The target was a DUF4123 domain-containing protein from Pseudomonas.

Target sequence: MSTKTTGAALKSFYAEPAVWLSHDGRPLHWIENIRLTINNSEVDDELCIQNLQDSDEVIILEGTIFSYQNLSEVMSLERYFKLWQRSLGSVFLGAFIPQAQYEKLSSIIEAAGGQILRSTTNA

Starting antibody Fv, numbered sequentially along each chain: VH: EVQLVESGAEVKKPGSSVKVSCKASGGIFSNSMISWVRQAPGQGLEWMGRIFPLYGIARYAQKFQGRVTITADESTSTAYMELSSLRSEDTAVYYCARLLLSEYIVGLDYWGQGTTVTVSS VL: QSALTQPASVSGSLGQSVTISCTGTSSDLGFRFGVSWYQQHPGKAPNLMIYDTNRLSGVSNRFSGSKSGNTASLTISGLQAEDEADYYCSSIDIQSRAVFGGGTKLTVL

This is the structural model for those sequences.
């Protein structure tokens, strides 16, 4: 699976403290095995992301995000990047709903492209 | 408590290889990162690379890419650094060190005693 | 470019304060997220002292760290003879790769 994006967006992702640091300022994540295409030319994890032009066309081919705090939480760069981008265009809504309606309403929200705040695991 | 014990000093000829071991005790080896750092006489610290033993993932400094191999044996809680095509400039003390992530502190908190490698004819 | 730059030496008299600088670049993501400081006495392994402003347990409050822009600083107040050592800054990037500054020799006069 691959994700198409821009040099501007990828640079913003790499510079975002919330991606790489916990709210306490401790390192949260590190990344391994990066493969991208930059304007249709493949590059690997020796690429300096800061040298990308904002208009560069980027395709994310590979990448693994590890957690310093929980080694069982392993996520693809592509998936984590998509979640981060979606959060930039999202509105937080808090609601009190009948507990019996939770699964139904959660399904509707997810079908509309929303996200229910839950923990994720690789289990 | 984590303790790192390295193998003994080595004398090597140019063109040969050296393999230094680093045995961890008092902690969870597979859940830590082990770095290798060298120091030539009168010189500064030079990071060579590290391994994440749980997944066997190693990363190297660009200067050593192609000459260094870092591995781990989880059954013995031991990391290894092998440096090939030795030159006199590789004469140094070689340290292993563990990465600490605790209470807003990130860094190499436990160091081995250092292994002197001398490259001479 | 990606190296951390430190002065080769600094000196100070007993009881005074000294500051050791460590300069990175704006493109150094590891430097932006944190800088570690190490003390090394002759013949011994380095000893981690500080991460940014946070001292390790057992490190005297005479040692303090700070960062402004692309420069991190280690300040040692109330200089004592045992503070004479080499000092290194270091950063660790988002691929868990480290870099060390060139080191600074502190001489206590």
């Amino acid at each position: 699976m691959s994700t198409k994006t821009t040099g501007a967006a990828l640079k913003s992702f790499y510079a975002e403290p919330a991606v790489w640091l916990s709210h306490d300022g401790r390192p949260l994540h590190w990344i391994e095995n990066i493969r991208l295409t930059i304007n249709n030319s493949e590059v690997d994890d020796e690429l300096c992301i800061q040298n990308l032009q904002d208009s560069d066309e980027v395709i994310i081919l590979e990448g693994t995000i590890f957690s310093y705090q929980n080694l069982s939480e392993v996520m693809s760069l592509e998936r984590y990047f998509k979640l981060w981008q979606r959060s930039l265009g999202s509105v937080f809504l808090g609601a009190f709903i009948p507990q019996a309606q939770y699964e139904k309403l959660s399904s509707i929200i997810e079908a509309a492209g929303g996200q229910i705040l839950r923990s994720t695991t690789n289990a | 408590e984590v303790q790192l014990v390295e193998s003994g000093a080595e004398v090597k000829k140019p063109g040969s290889s050296v393999k230094v071991s680093c045995k961890a005790s008092g902690g969870i080896f597979s859940n830590s990162m082990i770095s290798w750092v060298r120091q030539a006489p009168g010189q500064g610290l030079e990071w060579m690379g590290r391994i994440f033993p749980l997944y066997g993932i190693a990363r190297y400094a660009q200067k050593f890419q192609g000459r260094v191999t870092i591995t781990a044996d989880e059954s013995t809680s031991t990391a290894y650094m092998e440096l090939s095509s030795l030159r006199s400039e590789d004469t140094a003390v070689y340290y292993c060190a563990r990465l600490l992530l605790s209470e807003y502190i990130v860094g190499l908190d436990y160091w081995g005693q250092g292994t002197t490698v001398t490259v001479s004819s | 470019q990606s190296a951390l730059t430190q002065p080769a030496s600094v000196s100070g008299s007993l009881g005074q304060s000294v500051t050791i600088s460590c300069t990175g670049t704006s493109s150094d993501l590891g430097f932006r997220f944190g800088v570690s400081w190490y003390q090394q006495h002759p013949g011994k392994a380095p000893n981690l002292m500080i991460y940014d402003t946070n001292r390790l347990s057992g490190v005297s409050n005479r040692f303090s760290g700070s960062k402004s822009g692309n420069t991190a600083s280690l300040t040692i107040s109330g200089l004592q003879a045992e503070d004479e050592a080499d000092y290194y800054c270091s950063s660790i990037d988002i691929q868990s790769r480290a870099v060390f500054g060139g080191g600074t020799k502190l001489t206590v006069l």

Every structure and every effect on binding described here was predicted by computation, and none was measured.

The first mutant carried the swap light S96G in CDR-L3, where serine lay against target W30 and hydrogen-bonded to target Y68. It was expected to be a far weaker binder than the starting design, which remained the running best. No reliable placement on the target emerged, so new contacts could not be described. Glycine has no side chain to offer either aromatic residue, and its flexibility may also have loosened the loop.

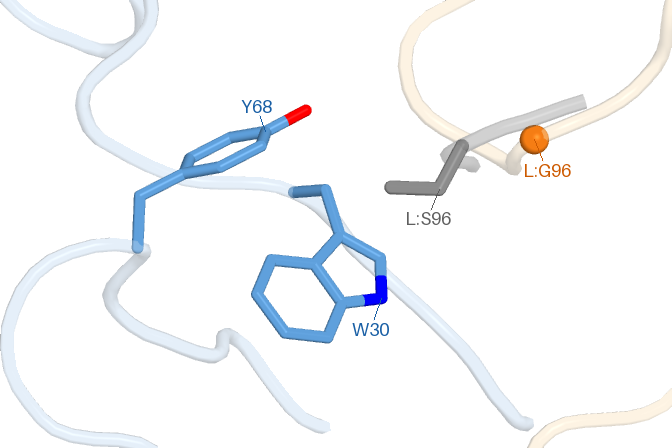
Light S96G beside target W30 and Y68, with the old side chain in gray, the new residue in orange and the target's residues in blue. Here and below, any dashes link polar atoms that lie close in one sampled model; the text follows the consensus of the predictions, so the two can differ.

Heavy F52P replaced a CDR-H2 phenylalanine that nestled among target W30, F66 and L71. The prediction was for much weaker binding, and the swap was dropped. The antibody's position on the target became uncertain. Losing a broad ring from a hydrophobic cluster was a plausible cause, although proline could also have distorted the backbone.

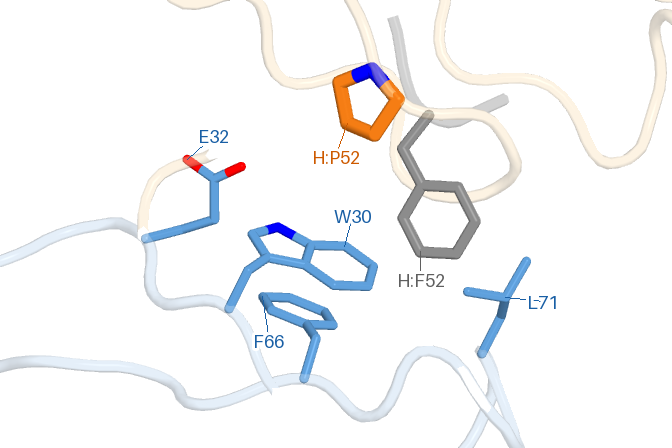
Heavy F52P with target W30, E32, F66 and L71.

In CDR-L3, light I94G removed a side chain that touched target Y14, W20 and I31, at a position whose backbone also hydrogen-bonded to that of target I31. This mutant was expected to bind far more weakly than the starting design. It yielded no trustworthy bound arrangement. Since glycine can still form backbone hydrogen bonds, the likelier losses were isoleucine's nonpolar bulk and the restraint its branched side chain places on the loop.

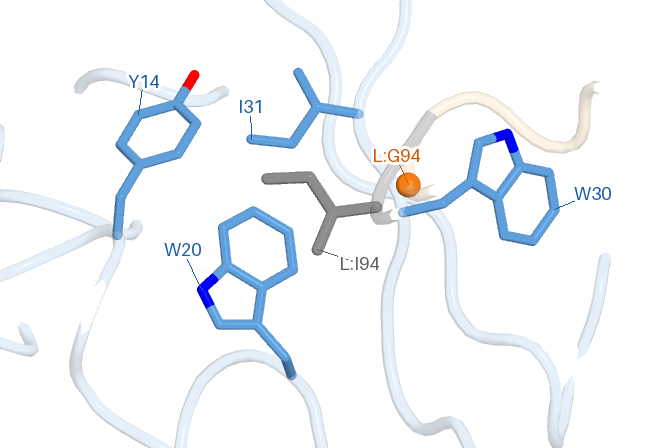
Light I94G with target Y14, W20, W30 and I31.

Light S96L put leucine in place of the serine that contacted target W30 and hydrogen-bonded to target Y68. A stronger binder was expected, and this mutant became the running best. Leucine stayed against target W30 but gave up the hydrogen bond. The antibody also shifted on the target, bringing heavy Q62 against target E46 and heavy Y104 against target P27. A larger aliphatic surface probably suited the tryptophan ring better than a hydroxyl did, though the repositioning may have contributed.

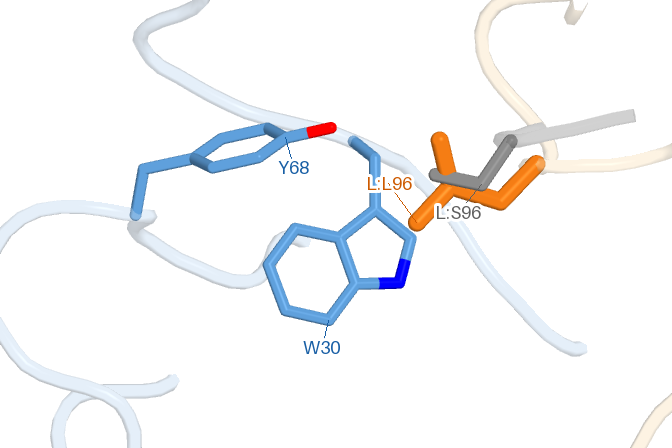
Light S96L next to target W30 and Y68.

With light L96 carried forward, light S27K altered a CDR-L1 serine that only grazed target C48 and Q50. Predicted binding was about the same, and the swap was not kept. Lysine brushed target N51, while contacts lapsed between heavy Q62 and target E46 and between the light I94 side chain and target I31. At this apparent rim of the interface, the added charge could probably remain in water.

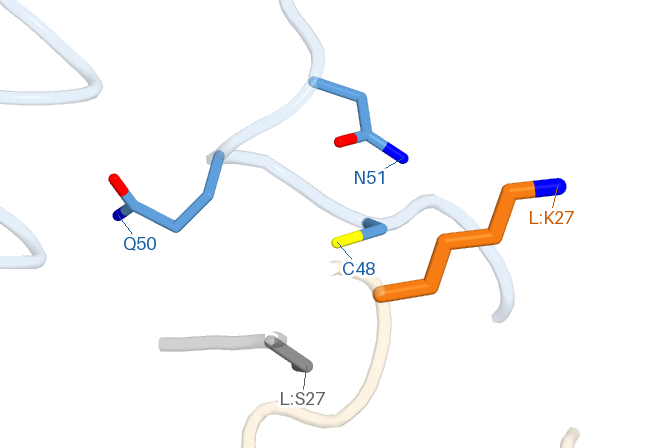
Light S27K near target C48, Q50 and N51.

Heavy R50S exchanged the CDR-H2 arginine that formed a salt bridge with target E32. Compared with the running best, the mutant was expected to be a much weaker binder. Serine made no lasting contact with the target. Light F33 picked up target Y68, but heavy Q62 parted from target E46 and heavy Y104 from target P27. The simplest reading was that a short, neutral side chain could neither reach the glutamate nor balance its charge.

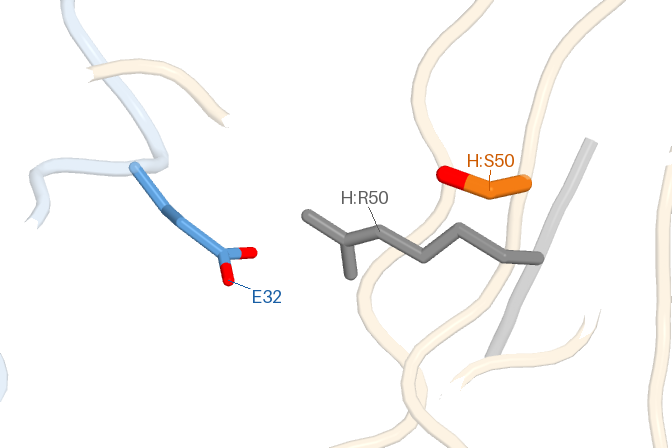
Heavy R50S opposite target E32.

Light S27D placed a negative charge where serine had skimmed target C48 and Q50. The expected strength of binding hardly moved, so serine stayed. Aspartate made only glancing contact with target Q50; elsewhere, heavy R59 settled against target D45 and heavy Q62 left target E46. That opposite charges gave similar results suggested that this position was too loosely engaged for charge to matter much.

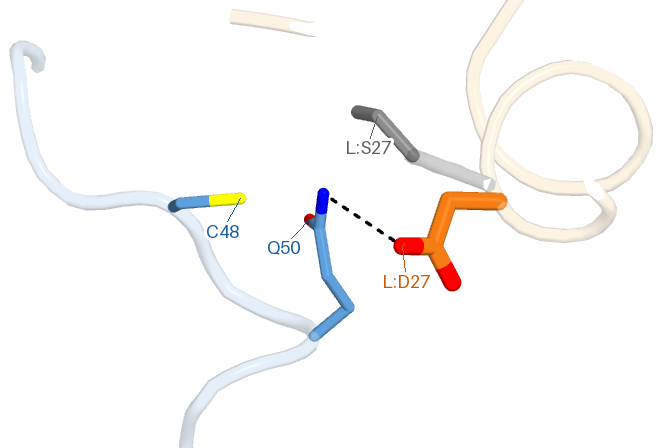
Light S27D near target C48 and Q50.

Farther along CDR-L1, light R32M replaced an arginine that hydrogen-bonded to the backbone of target Y14 and leaned on target A15. The mutant was expected to be a stronger binder and took over as the running best, now carrying light R32M/S96L. Methionine lost the hydrogen bond but spread across target A15, P17, W20 and L21. This largely helical patch is nonpolar, and a flexible, uncharged side chain could probably cover it without the cost of drawing a charged group out of water.

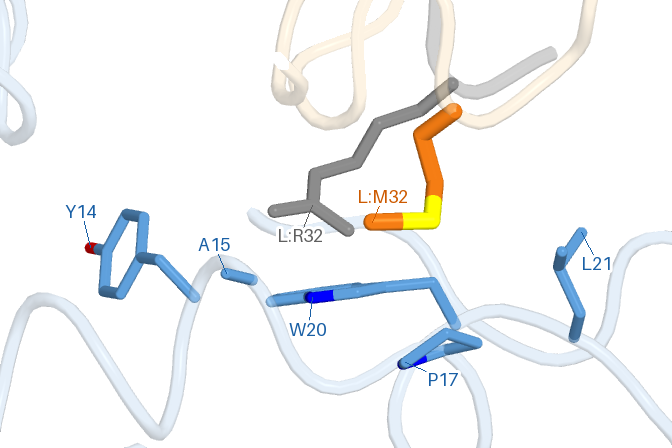
Light R32M with target Y14, A15, P17, W20 and L21.

On that background, light Q95L changed a CDR-L3 glutamine that rested on target I34 and hydrogen-bonded to the backbone of target D45. An about equally strong binder was predicted, and glutamine was retained. Leucine touched target I31, I34 and I49, but neither it nor light R97 now bonded to the target D45 backbone. The wider hydrophobic contact may have roughly paid for the lost polar interactions.

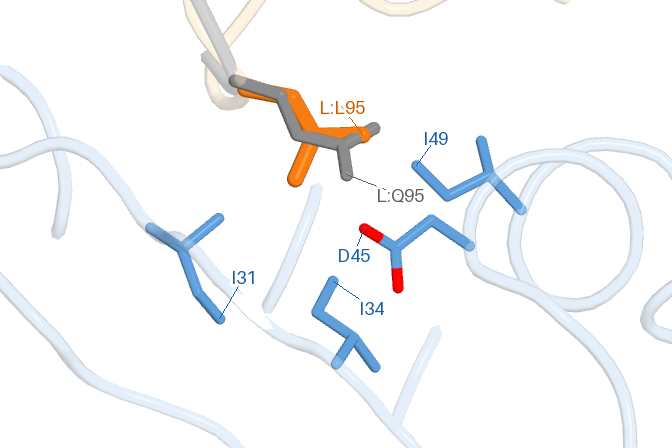
Light Q95L with target I31, I34, D45 and I49.

Heavy E103P introduced proline into CDR-H3 in place of a glutamate with no persistent partner on the target. The mutant was expected to bind about as well as the running best and was not adopted. Proline reached target R26, P27, Y68 and F96, and heavy R59 gained a salt bridge to target E32, while heavy L101 lost touch with target Y68. That loss may have offset the gains, but the contacts alone did not explain why so much new packing brought no clear benefit.

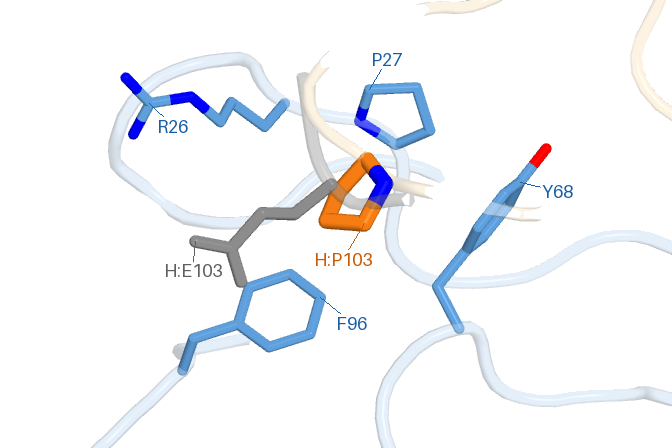
Heavy E103P with target R26, P27, Y68 and F96.

Light Q95N shortened by one methylene the glutamine that met target I34 and the backbone of target D45. The expectation was a far weaker binder, and the running best stood. Asparagine hydrogen-bonded to the backbone of target I31 instead, keeping neither original contact, and light M32 came away from target A15 and P17. Because leucine had been tolerated here, the missing bond to target D45 was unlikely to be the whole cause. More probably, the position needed enough nonpolar surface to cover target I34, and the redirected amide disturbed the packing of CDR-L1 as well.

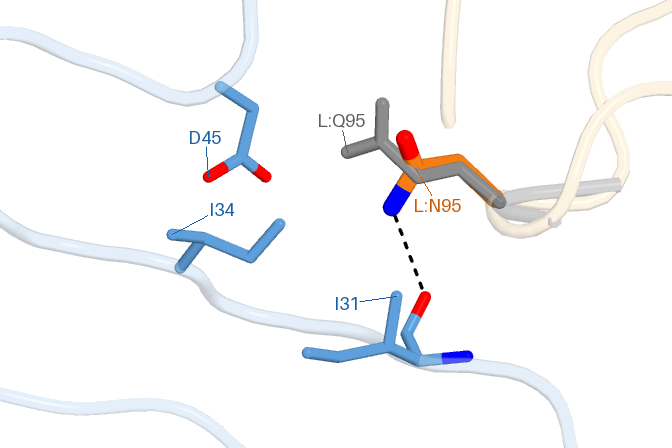
Light Q95N with target I31, I34 and D45.

In CDR-H1, heavy N31K replaced an asparagine lying against target L71. Binding was predicted to be essentially unchanged, and the swap was left out. Lysine lay against the same leucine. The contact apparently did not depend on the amide, and lysine's hydrocarbon stem may have served equally well.

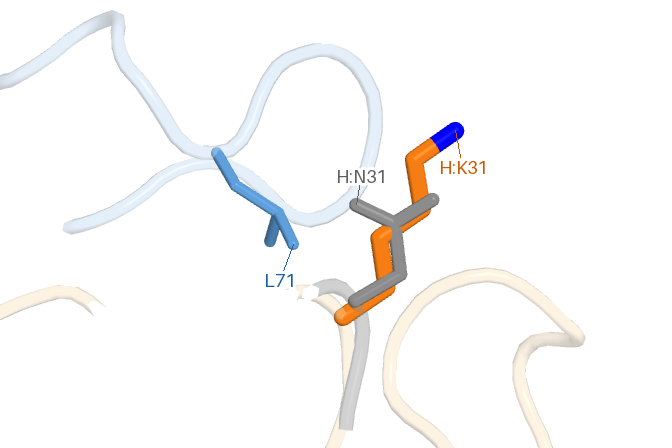
Heavy N31K beside target L71.

Light L56I exchanged a CDR-L2 leucine, which had no stable contact with the target, for its isomer. This mutant was expected to be neither a clearly stronger nor a clearly weaker binder, so leucine remained. Isoleucine did not engage the target either, and a conservative swap outside the interface presumably left the binding surface as it was.

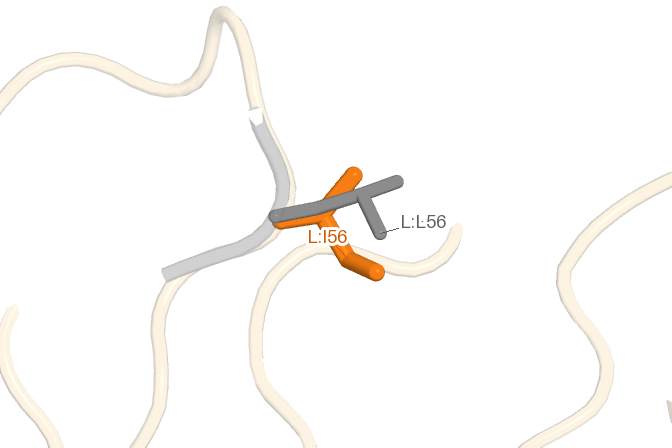
Light L56I, with no target residue near enough to be drawn.

Heavy R50S was then made on the light R32M/S96L background, where the arginine still paired with target E32. Much weaker binding was predicted, and arginine was kept. Serine again found no steady partner. Heavy R59 moved its salt bridge from target D45 to target E32, while heavy M33 lost target W30 and light M32 lost target A15. A nearby arginine thus seemed unable to stand in for heavy R50, perhaps because it had to abandon a partner of its own.

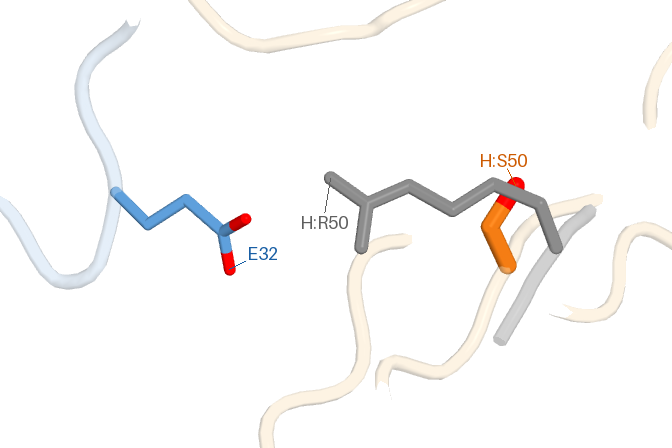
Heavy R50S shown with target E32.

Light L96Y put an aromatic ring in place of the leucine resting on target W30. The mutant was expected to be a weaker binder than the running best and was set aside. Tyrosine contacted target W30 and Y68 and hydrogen-bonded to the latter, and heavy R59 gained a salt bridge with target E32. These additions did not account for the decline. Taken with the glycine, serine and leucine variants, the result suggested a site suited to moderate aliphatic bulk, where a rigid phenol might bring strain or a cost of shedding water.

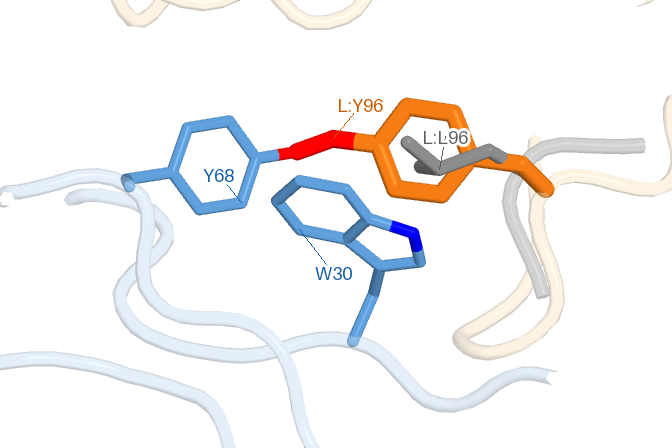
Light L96Y next to target W30 and Y68.

Heavy Y104Q replaced a CDR-H3 tyrosine that both lay along target R26 and hydrogen-bonded to it. A weaker binder was expected, leaving the running best in place. Glutamine made only faint contact with the arginine. Although an amide can form hydrogen bonds, it probably lacked the reach and the flat surface that let tyrosine hold this long side chain.

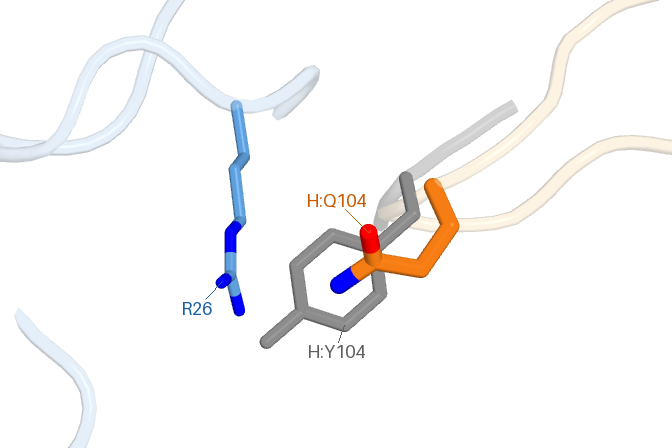
Heavy Y104Q beside target R26.

The best design overall was light R32M/S96L, with the heavy chain unchanged. It was expected to be a far stronger binder than the starting design, and its interface was predicted with confidence.

Final sequence: VH: EVQLVESGAEVKKPGSSVKVSCKASGGIFSNSMISWVRQAPGQGLEWMGRIFPLYGIARYAQKFQGRVTITADESTSTAYMELSSLRSEDTAVYYCARLLLSEYIVGLDYWGQGTTVTVSS VL: QSALTQPASVSGSLGQSVTISCTGTSSDLGFMFGVSWYQQHPGKAPNLMIYDTNRLSGVSNRFSGSKSGNTASLTISGLQAEDEADYYCSSIDIQLRAVFGGGTKLTVL

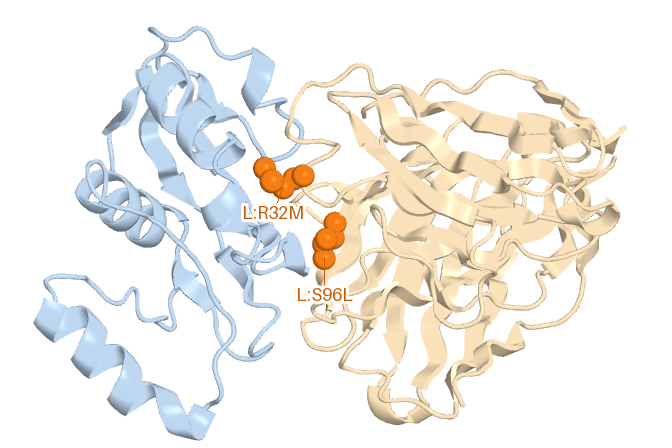
The whole final complex, with the target in pale blue, the antibody in pale orange and the side chains changed by light R32M/S96L as orange spheres.

Taken together, the predictions favored nonpolar side chains over the target's hydrophobic patches: methionine at light 32 against target A15, P17, W20 and L21, isoleucine at light 94 against target Y14, W20 and I31, leucine at light 96 against target W30, and phenylalanine at heavy 52 against target W30 and F66. Around these, they favored arginine at heavy 50 to pair with target E32, tyrosine at heavy 104 alongside target R26, and either glutamine or leucine at light 95 to cover target I34. Light 27, light 56, heavy 31 and heavy 103 tolerated the swaps tried without clear gain.

The predictions disfavored glycine at light 94 or 96, proline at heavy 52, serine at heavy 50, asparagine at light 95 and, less severely, tyrosine at light 96 and glutamine at heavy 104. Extra contacts were not enough in themselves, and both gains in predicted binding came where a hydrogen-bonding residue gave way to a medium-sized hydrophobic one facing a nonpolar part of the target.